Client: A phenylalanine on one of the target's helices is ringed by greasy binder side chains. What site is this?

Consultant: It belongs to a bacterial multi-sensor signal transduction histidine kinase, possibly a single domain of it. All structures and binding outcomes here are computed, not measured.

Client: The target sequence is: MVVDDDRDCLQVVVASLRDYEVLPLSEGTGLAARAQEFAPDVLILDVQLKETDGFTLCRDLKGRRATSSIPVIFLSGLTASEDFLAAFGAGGAVYLTKPLDPDDLRRIIDDLLRKAPSDGSEPA

The starting minibinder is: QSRMARLLTLGVLMLQKRHGDSLYTKKQLENMTDEQLADIILEYMPRGGRHFFFTEVIDEYERQQ

Computed backbone of the complex, before any changes:
């Protein structure tokens, strides 16, 4: 599941993840209900949306039992420390800056899907 | 020092080690603001593929407890 009001970014994500089941959304309206219904393994969330910010949406998801375990990748067009700290405080799993590199995005997602990430005993 | 500040400090130390840097000591980082620590981490992102795993820092912090 990917939420970004930038159509070019959504198209890059969809094209990068063609081997995955992707639900592209251009807005964050009703995100918790959509996420509970779609049951994504990873949620990709732009930090700046028209009606709200990604941090507020992430905090709402993390406060709900049905969606609190979904790892969130934040997308940011700006490298401001305020946005980084807000993403960390909202319970994000990964902070990622635009422009997106398709290979890096796939590696990040695969890493999130593969792990028990705190277990350093898992072999490479 | 707050939990956030401790997590950010650990994040900087992990990045320094990963990149072979010795720019700041733990004591120096412990005297920095959350914003200063975040700025240091953000400076690494162009060098490290423009991503940062919050979960790696959290997991390492909890392992050290």
């Amino acid at each position: 599941m990917v939420v970004d009001d930038d159509r070019d970014c959504l198209q890059v994500v969809v094209a990068s993840l063609r081997d995955y089941e992707v639900l592209p959304l251009s807005e964050g309206t009703g995100l918790a209900a959509r996420a509970q219904e779609f049951a994504p393994d990873v949620l990709i969330l732009d930090v700046q949306l028209k009606e709200t910010d990604g941090f507020t949406l992430c905090r709402d998801l993390k406060g709900r039992r049905a969606t609190s375990s979904i790892p969130v990748i934040f997308l940011s067009g700006l490298t401001a420390s305020e946005d980084f700290l807000a993403a960390f405080g909202a319970g994000g799993a990964v902070y990622l800056t635009k422009p997106l590199d398709p290979d890096d995005l796939r590696r990040i997602i695969d890493d999130l899907l593969r792990k028990a990430p705190s277990d350093g005993s898992e072999p490479a | 020092q707050s939990r956030m500040a401790r997590l950010l400090t650990l994040g900087v130390l992990m990045l320094q080690k990963r990149h072979g840097d010795s720019l700041y000591t733990k004591k120096q980082l412990e005297n920095m603001t959350d914003e200063q620590l975040a700025d240091i981490i953000l400076e690494y992102m162009p060098r490290g593929g423009r991503h940062f795993f919050f979960t790696e820092v959290i997991d390492e912090y909890e392992r050290q407890q």

How do they meet?

Consultant: That phenylalanine is target Phe88, which with Phe84 and Leu85 forms a hydrophobic patch under the binder's helices. Binder Phe52, Phe54 and Thr55 form backbone hydrogen bonds along the target's strand edge, at Tyr95 and Ala93. The binder ends at position 65, and every target residue we discuss has a higher number.

Client: Binder Leu7 and Leu8 touch target Phe88, Leu8 also meets Leu85, and His51 lies against Leu96 and Ile108. Do L7F, L8Q and H51F do anything to binding?

Consultant: Yes, they are predicted to weaken it, so the starting design stays. No reliable pose emerges. Polar glutamine may suit the greasy patch poorly, but the changes can't be separated.

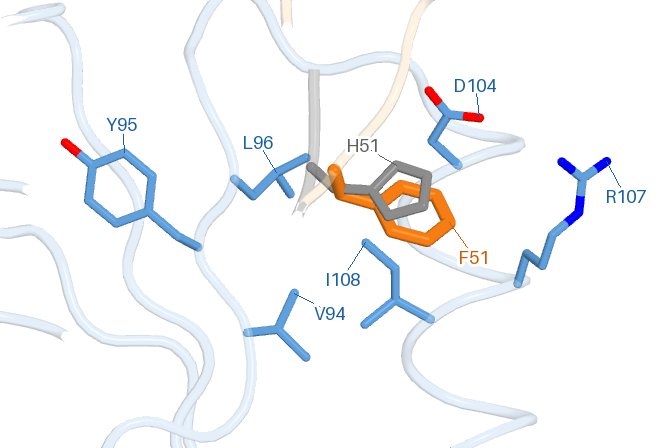
H51F is shown near target Leu96, Arg107 and Ile108, with the old side chain gray, the new one orange and target residues blue. Throughout, dashed lines are the polar contacts of just the one model drawn; the text follows the consensus of the predictions, so the two can differ.

Client: Is K27E with H51Y and F53Y favourable? Lys27 has no lasting contact, His51 touches target Leu96 and Ile108, and Phe53 touches Val94, Ile108, Asp111 and Leu112.

Consultant: Yes, it is predicted to be favourable, and becomes the best design so far. Tyr51 keeps histidine's contacts, adds Asp104 and hydrogen-bonds to Arg107. Tyr53 loses Leu112 but hydrogen-bonds to Asp111, while Glu27 finds no partner. Tyrosine probably suits this border, offering a ring to hydrophobic residues and a hydroxyl to charged ones.

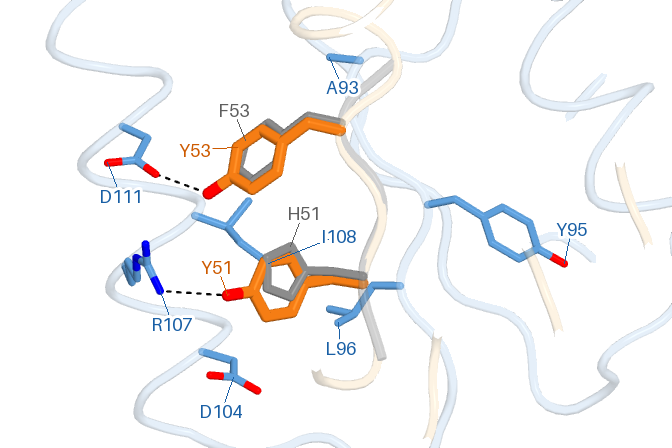
F53Y and H51Y are shown with target Asp104, Arg107, Ile108 and Asp111.

Client: Pro46 has no steady partner, and Asp59 only grazes target Lys115. Following P46E and D59E, how does the binder compare?

Consultant: It is predicted to bind better, and both changes carry forward. Glu59 forms a salt bridge with Lys115, plausibly thanks to its longer reach. Glu46 brushes Thr79, and binder Arg50 loses a hydrogen bond to Thr97.

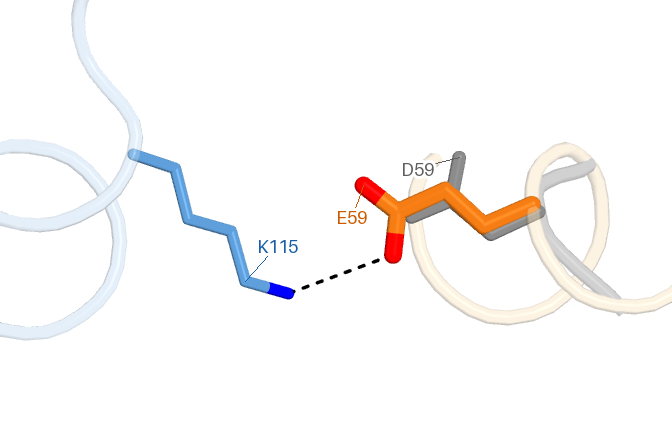
D59E is shown with target Lys115.

Client: Do I41V, Y51E and Y53T affect binding? Ile41 rests on target Phe84, and the tyrosines bond to Arg107 and Asp111.

Consultant: Yes, modelled binding weakens. Val41 still touches Phe84. Glu51 makes a salt bridge with Arg107 but sits near the similarly charged Asp104, while Thr53 only skims Ala93 and Val94. Repulsion and lost aromatic packing probably outweigh the new bridge.

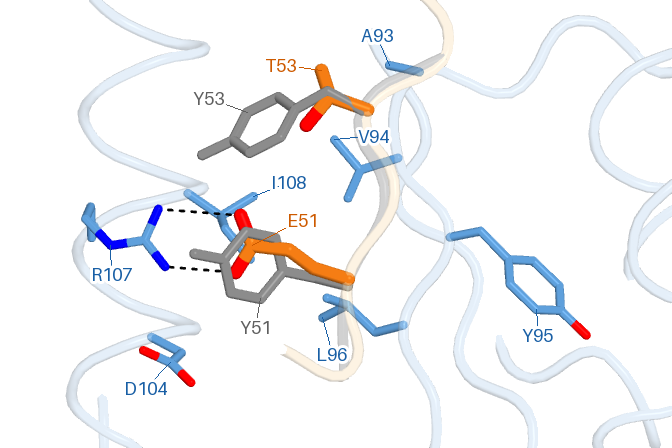
Y51E and Y53T are shown with target Val94, Asp104, Arg107 and Ile108.

Client: Ala38 and Leu42 both touch target Ser81 and Phe84. Phe54 nestles among Phe84, Ala87, Phe88 and Gly92 through Tyr95. Could you say whether A38I, L42R and F54I are favourable?

Consultant: No, they are predicted to be strongly unfavourable. All three positions lose Phe84, and Arg42 merely brushes Thr79. Ile54 reaches target Phe74, but binder Met4 and Leu8 come off Phe88. The likely cost is poorer coverage of the hydrophobic patch.

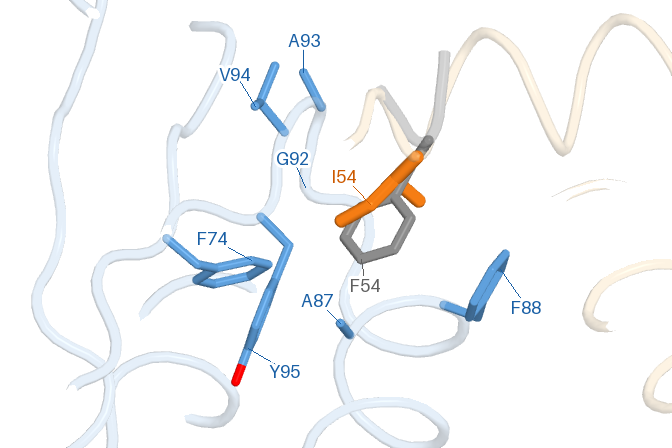
F54I is shown with target Phe74, Ala87, Phe88 and Tyr95.

Client: Met4 touches target Phe88, Ala38 faces Ser81, Phe84 and Leu85, and Tyr51 bonds to Arg107. How does the mutant with M4Y, A38M and Y51E compare?

Consultant: It is expected to bind far worse than the best design so far. Tyr4 meets Leu85 instead of Phe88, and Glu51 again pairs with Arg107 close to Asp104. Met38 keeps its partners, but binder Leu8 and Asp34 lose Leu85, and Leu42 loses Phe84. Added bulk may disturb the helices' fit.

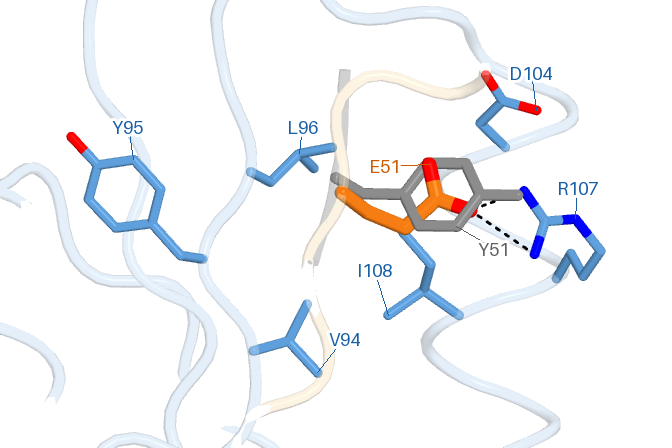
Y51E is shown with target Asp104, Arg107 and Ile108.

Client: Do Q1S, A5S and Q64R do anything at all? None of the old residues has a stable target contact.

Consultant: Yes, they strengthen predicted binding, making this the best design so far. The new residues have no stable partners either, so the contacts don't explain the gain.

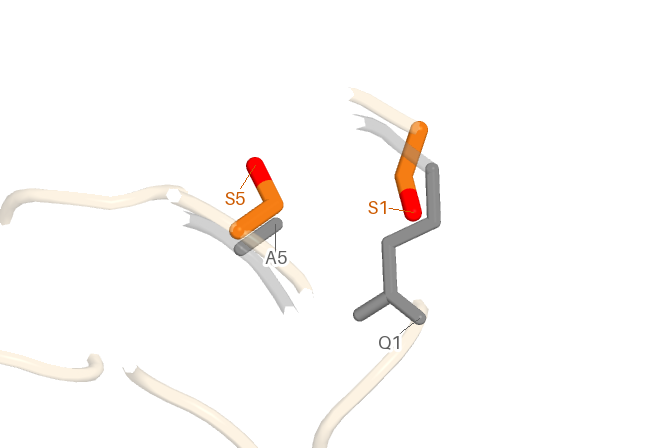
Q1S and A5S are shown, with no target residue near enough to draw.

Client: Met45 leans on target Tyr95, and Phe54 occupies the pocket beside Phe88. Is M45F with F54I favourable?

Consultant: No, the prediction is strongly unfavourable, with no dependable pose. Branched isoleucine may fill the pocket less well than a flat ring, though a bulkier residue at 45 could also interfere.

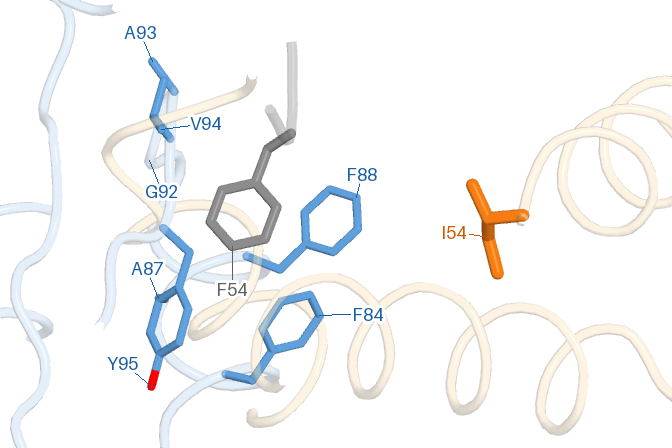
F54I is laid onto the earlier design's pose, beside target Phe84, Phe88 and Tyr95.

Client: Leu7 touches target Phe88, Glu46 grazes Thr79, and Arg50 hydrogen-bonds to Thr97 and rests on Pro99. Where do L7M, E46N and R50S leave the binder?

Consultant: Far behind the best design so far in computed binding. The pose shifts, none of the new residues holds a contact, and binder Met4, Glu35 and Ala38 lose contacts on the patch. Arg50 may anchor the end of the strand pairing, but this mutant doesn't isolate it.

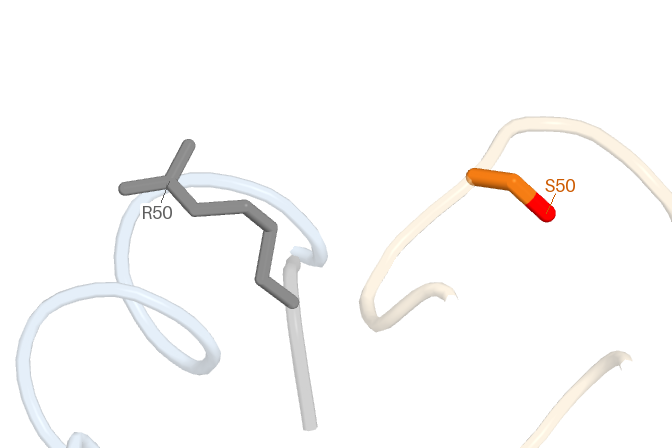
R50S is shown with the old binder laid onto the new pose and no target residue near enough to draw.

Client: Do Y51M and F54Y alter binding? Tyr51 bonds to target Arg107, and Phe54 sits between the target's helix and strand.

Consultant: Yes, predicted binding falls sharply, and there is no trustworthy pose to inspect. Methionine cannot replace the hydroxyl at 51, while an extra hydroxyl at 54 may crowd a largely nonpolar pocket.

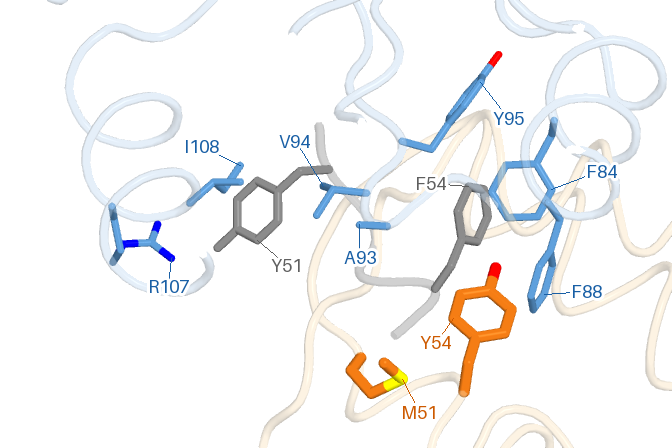
F54Y and Y51M are laid onto the earlier pose, near target Phe84, Phe88, Arg107 and Ile108.

Client: Leu42 and Phe54 share target Phe84, and Tyr51 covers Leu96 and Ile108. Would L42N, Y51F and F54I be favourable?

Consultant: No, they are computed to be highly unfavourable, and the binder's placement is uncertain. Thinner packing around Phe84 and loss of the hydroxyl that reaches Arg107 could both contribute.

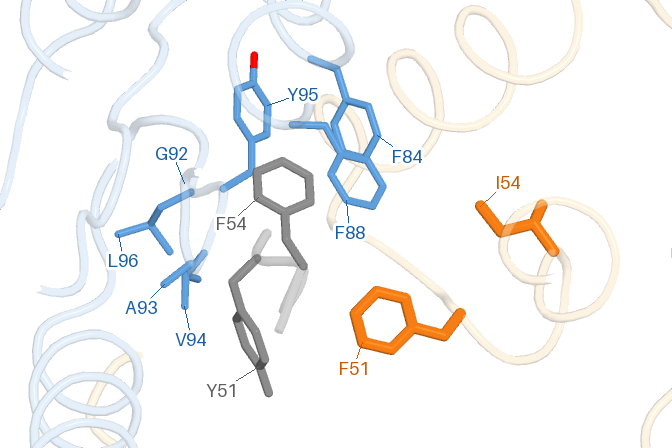
F54I and Y51F are laid onto the earlier pose, near target Phe84, Phe88 and Leu96.

Client: Leu42 touches target Ser81 and Phe84, while Glu46 skims Thr79. Following L42I and E46D, how does binding compare?

Consultant: It is predicted to be comparable, so the best design so far stays. Ile42 keeps both partners and adds Thr79, Asp46 has no lasting contact, and binder Met45 gains Phe84. Position 42 seems to tolerate a similar hydrophobic side chain.

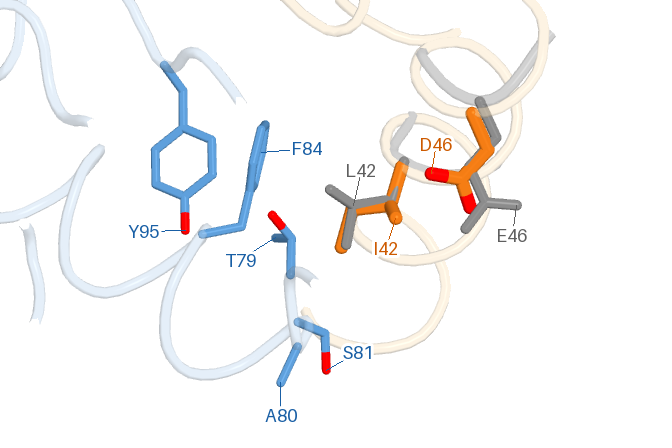
L42I and E46D are shown with target Thr79, Ser81 and Phe84.

Client: Gly49 just reaches target Asp104, Tyr51 bonds to Arg107, and Phe54 contacts Phe84 and Phe88. Do G49A, Y51W and F54V make a difference?

Consultant: Yes, they greatly weaken modelled binding, leaving no convincing pose. Valine probably underfills the pocket. Bulky tryptophan, or a stiffer loop without glycine, might add to the cost.

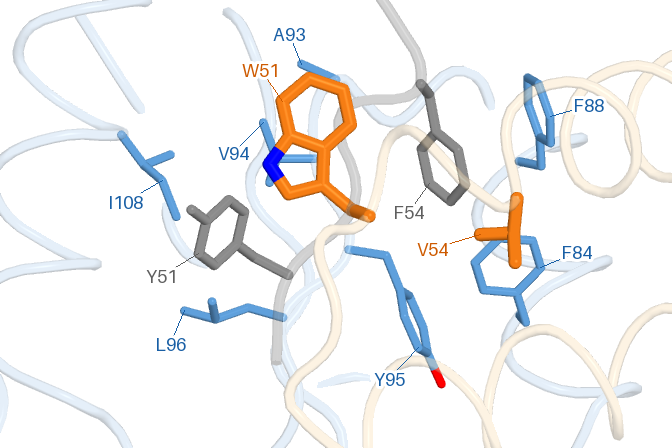
Y51W and F54V are laid onto the earlier pose, near target Phe84, Phe88, Leu96 and Ile108.

Client: Are Y51W, F52D and F54A favourable? Tyr51 lies on target Leu96, while Phe52 and Phe54 touch Phe84 and bond to the backbone of Tyr95 and Ala93, respectively.

Consultant: No, they are predicted to be very unfavourable. Without a reliable pose, I can only infer that alanine leaves a cavity and aspartate puts a charge against Phe84.

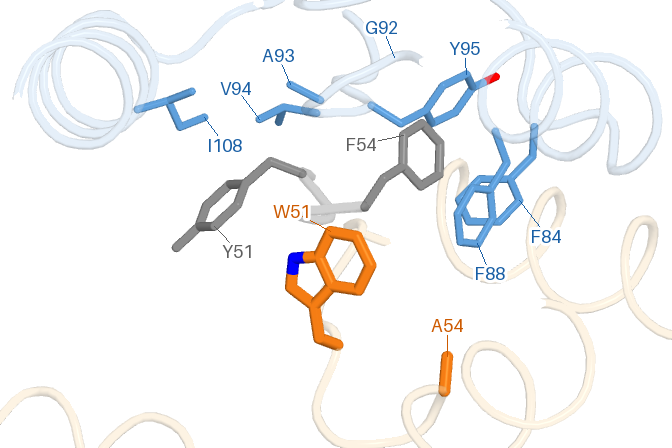
Y51W and F54A are laid onto the earlier pose, near target Phe84, Phe88 and Ile108.

Client: Glu35 rests against target Leu85, and Phe54 spans the pocket from Phe84 to Tyr95. How does the binder fare after E35A and F54M?

Consultant: It is expected to bind worse than the best design so far. Ala35 only brushes Ser81 and Leu85. Met54 keeps the backbone bond and most pocket contacts but loses Phe84, while binder Phe52 and Val57 gain Phe88. Flexible methionine may be a partial substitute for the ring.

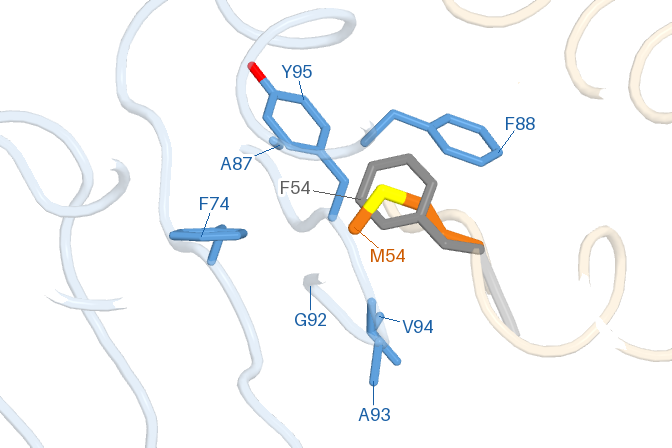
F54M is shown with target Phe74, Ala87, Phe88 and Tyr95.

Client: Leu7 and Phe54 both touch target Phe88, and Arg50 holds Thr97 and Pro99. Do L7V, R50E and F54E affect binding?

Consultant: Yes, predicted binding is much weaker, with no credible pose. Burying glutamate in a hydrophobic pocket is a likely penalty, though the other changes may share the blame.

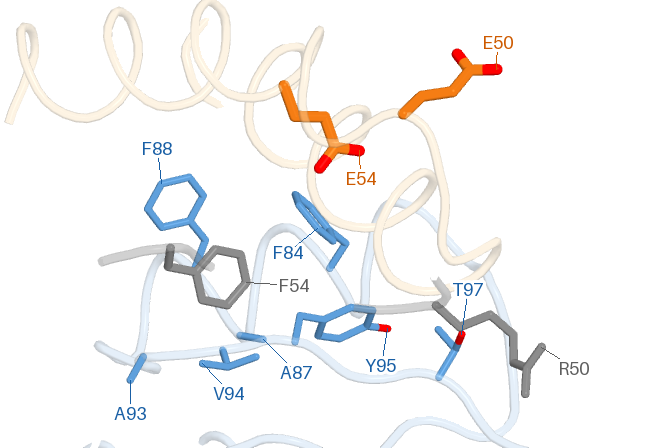
F54E and R50E are laid onto the earlier pose, near target Phe84, Phe88 and Thr97.

Client: Which design comes out best overall?

Consultant: The one carrying Q1S, A5S, K27E, P46E, H51Y, F53Y, D59E and Q64R. It is predicted to bind far better than the start, with a confidently modelled interface.

Its sequence is: SSRMSRLLTLGVLMLQKRHGDSLYTKEQLENMTDEQLADIILEYMERGGRYFYFTEVIEEYERRQ

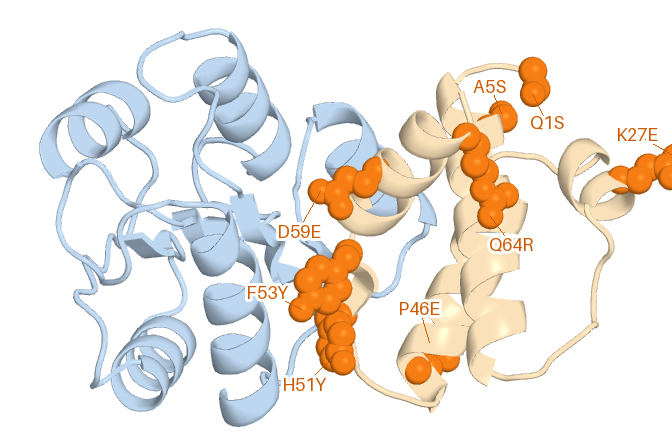
The final complex is shown with the target pale blue, the binder pale orange and side chains that differ from the start as orange spheres.

Client: So what does this target want from a binder?

Consultant: The predictions favour hydrophobic cover for target Phe84, Leu85 and Phe88, supplied by binder Met4, Leu7, Leu8, Ala38, Ile41, Phe52, Ile58 and leucine or isoleucine at 42. Alongside, binder Arg50, Phe52, Phe54 and Thr55 pair with the target's backbone. Phenylalanine looks best at 54: every mutant replacing it fares worse, although each also carries other changes.

At the charged rim, they favour tyrosines at 51 and 53, bonding to target Arg107 and Asp111, and glutamate at 59, reaching Lys115, though these gains all come in combinations. They argue against a negative charge at 51 beside target Asp104, a small residue at 53, extra bulk at 38, giving up Arg50, and swapping the hydrophobic side chains over the patch for polar ones.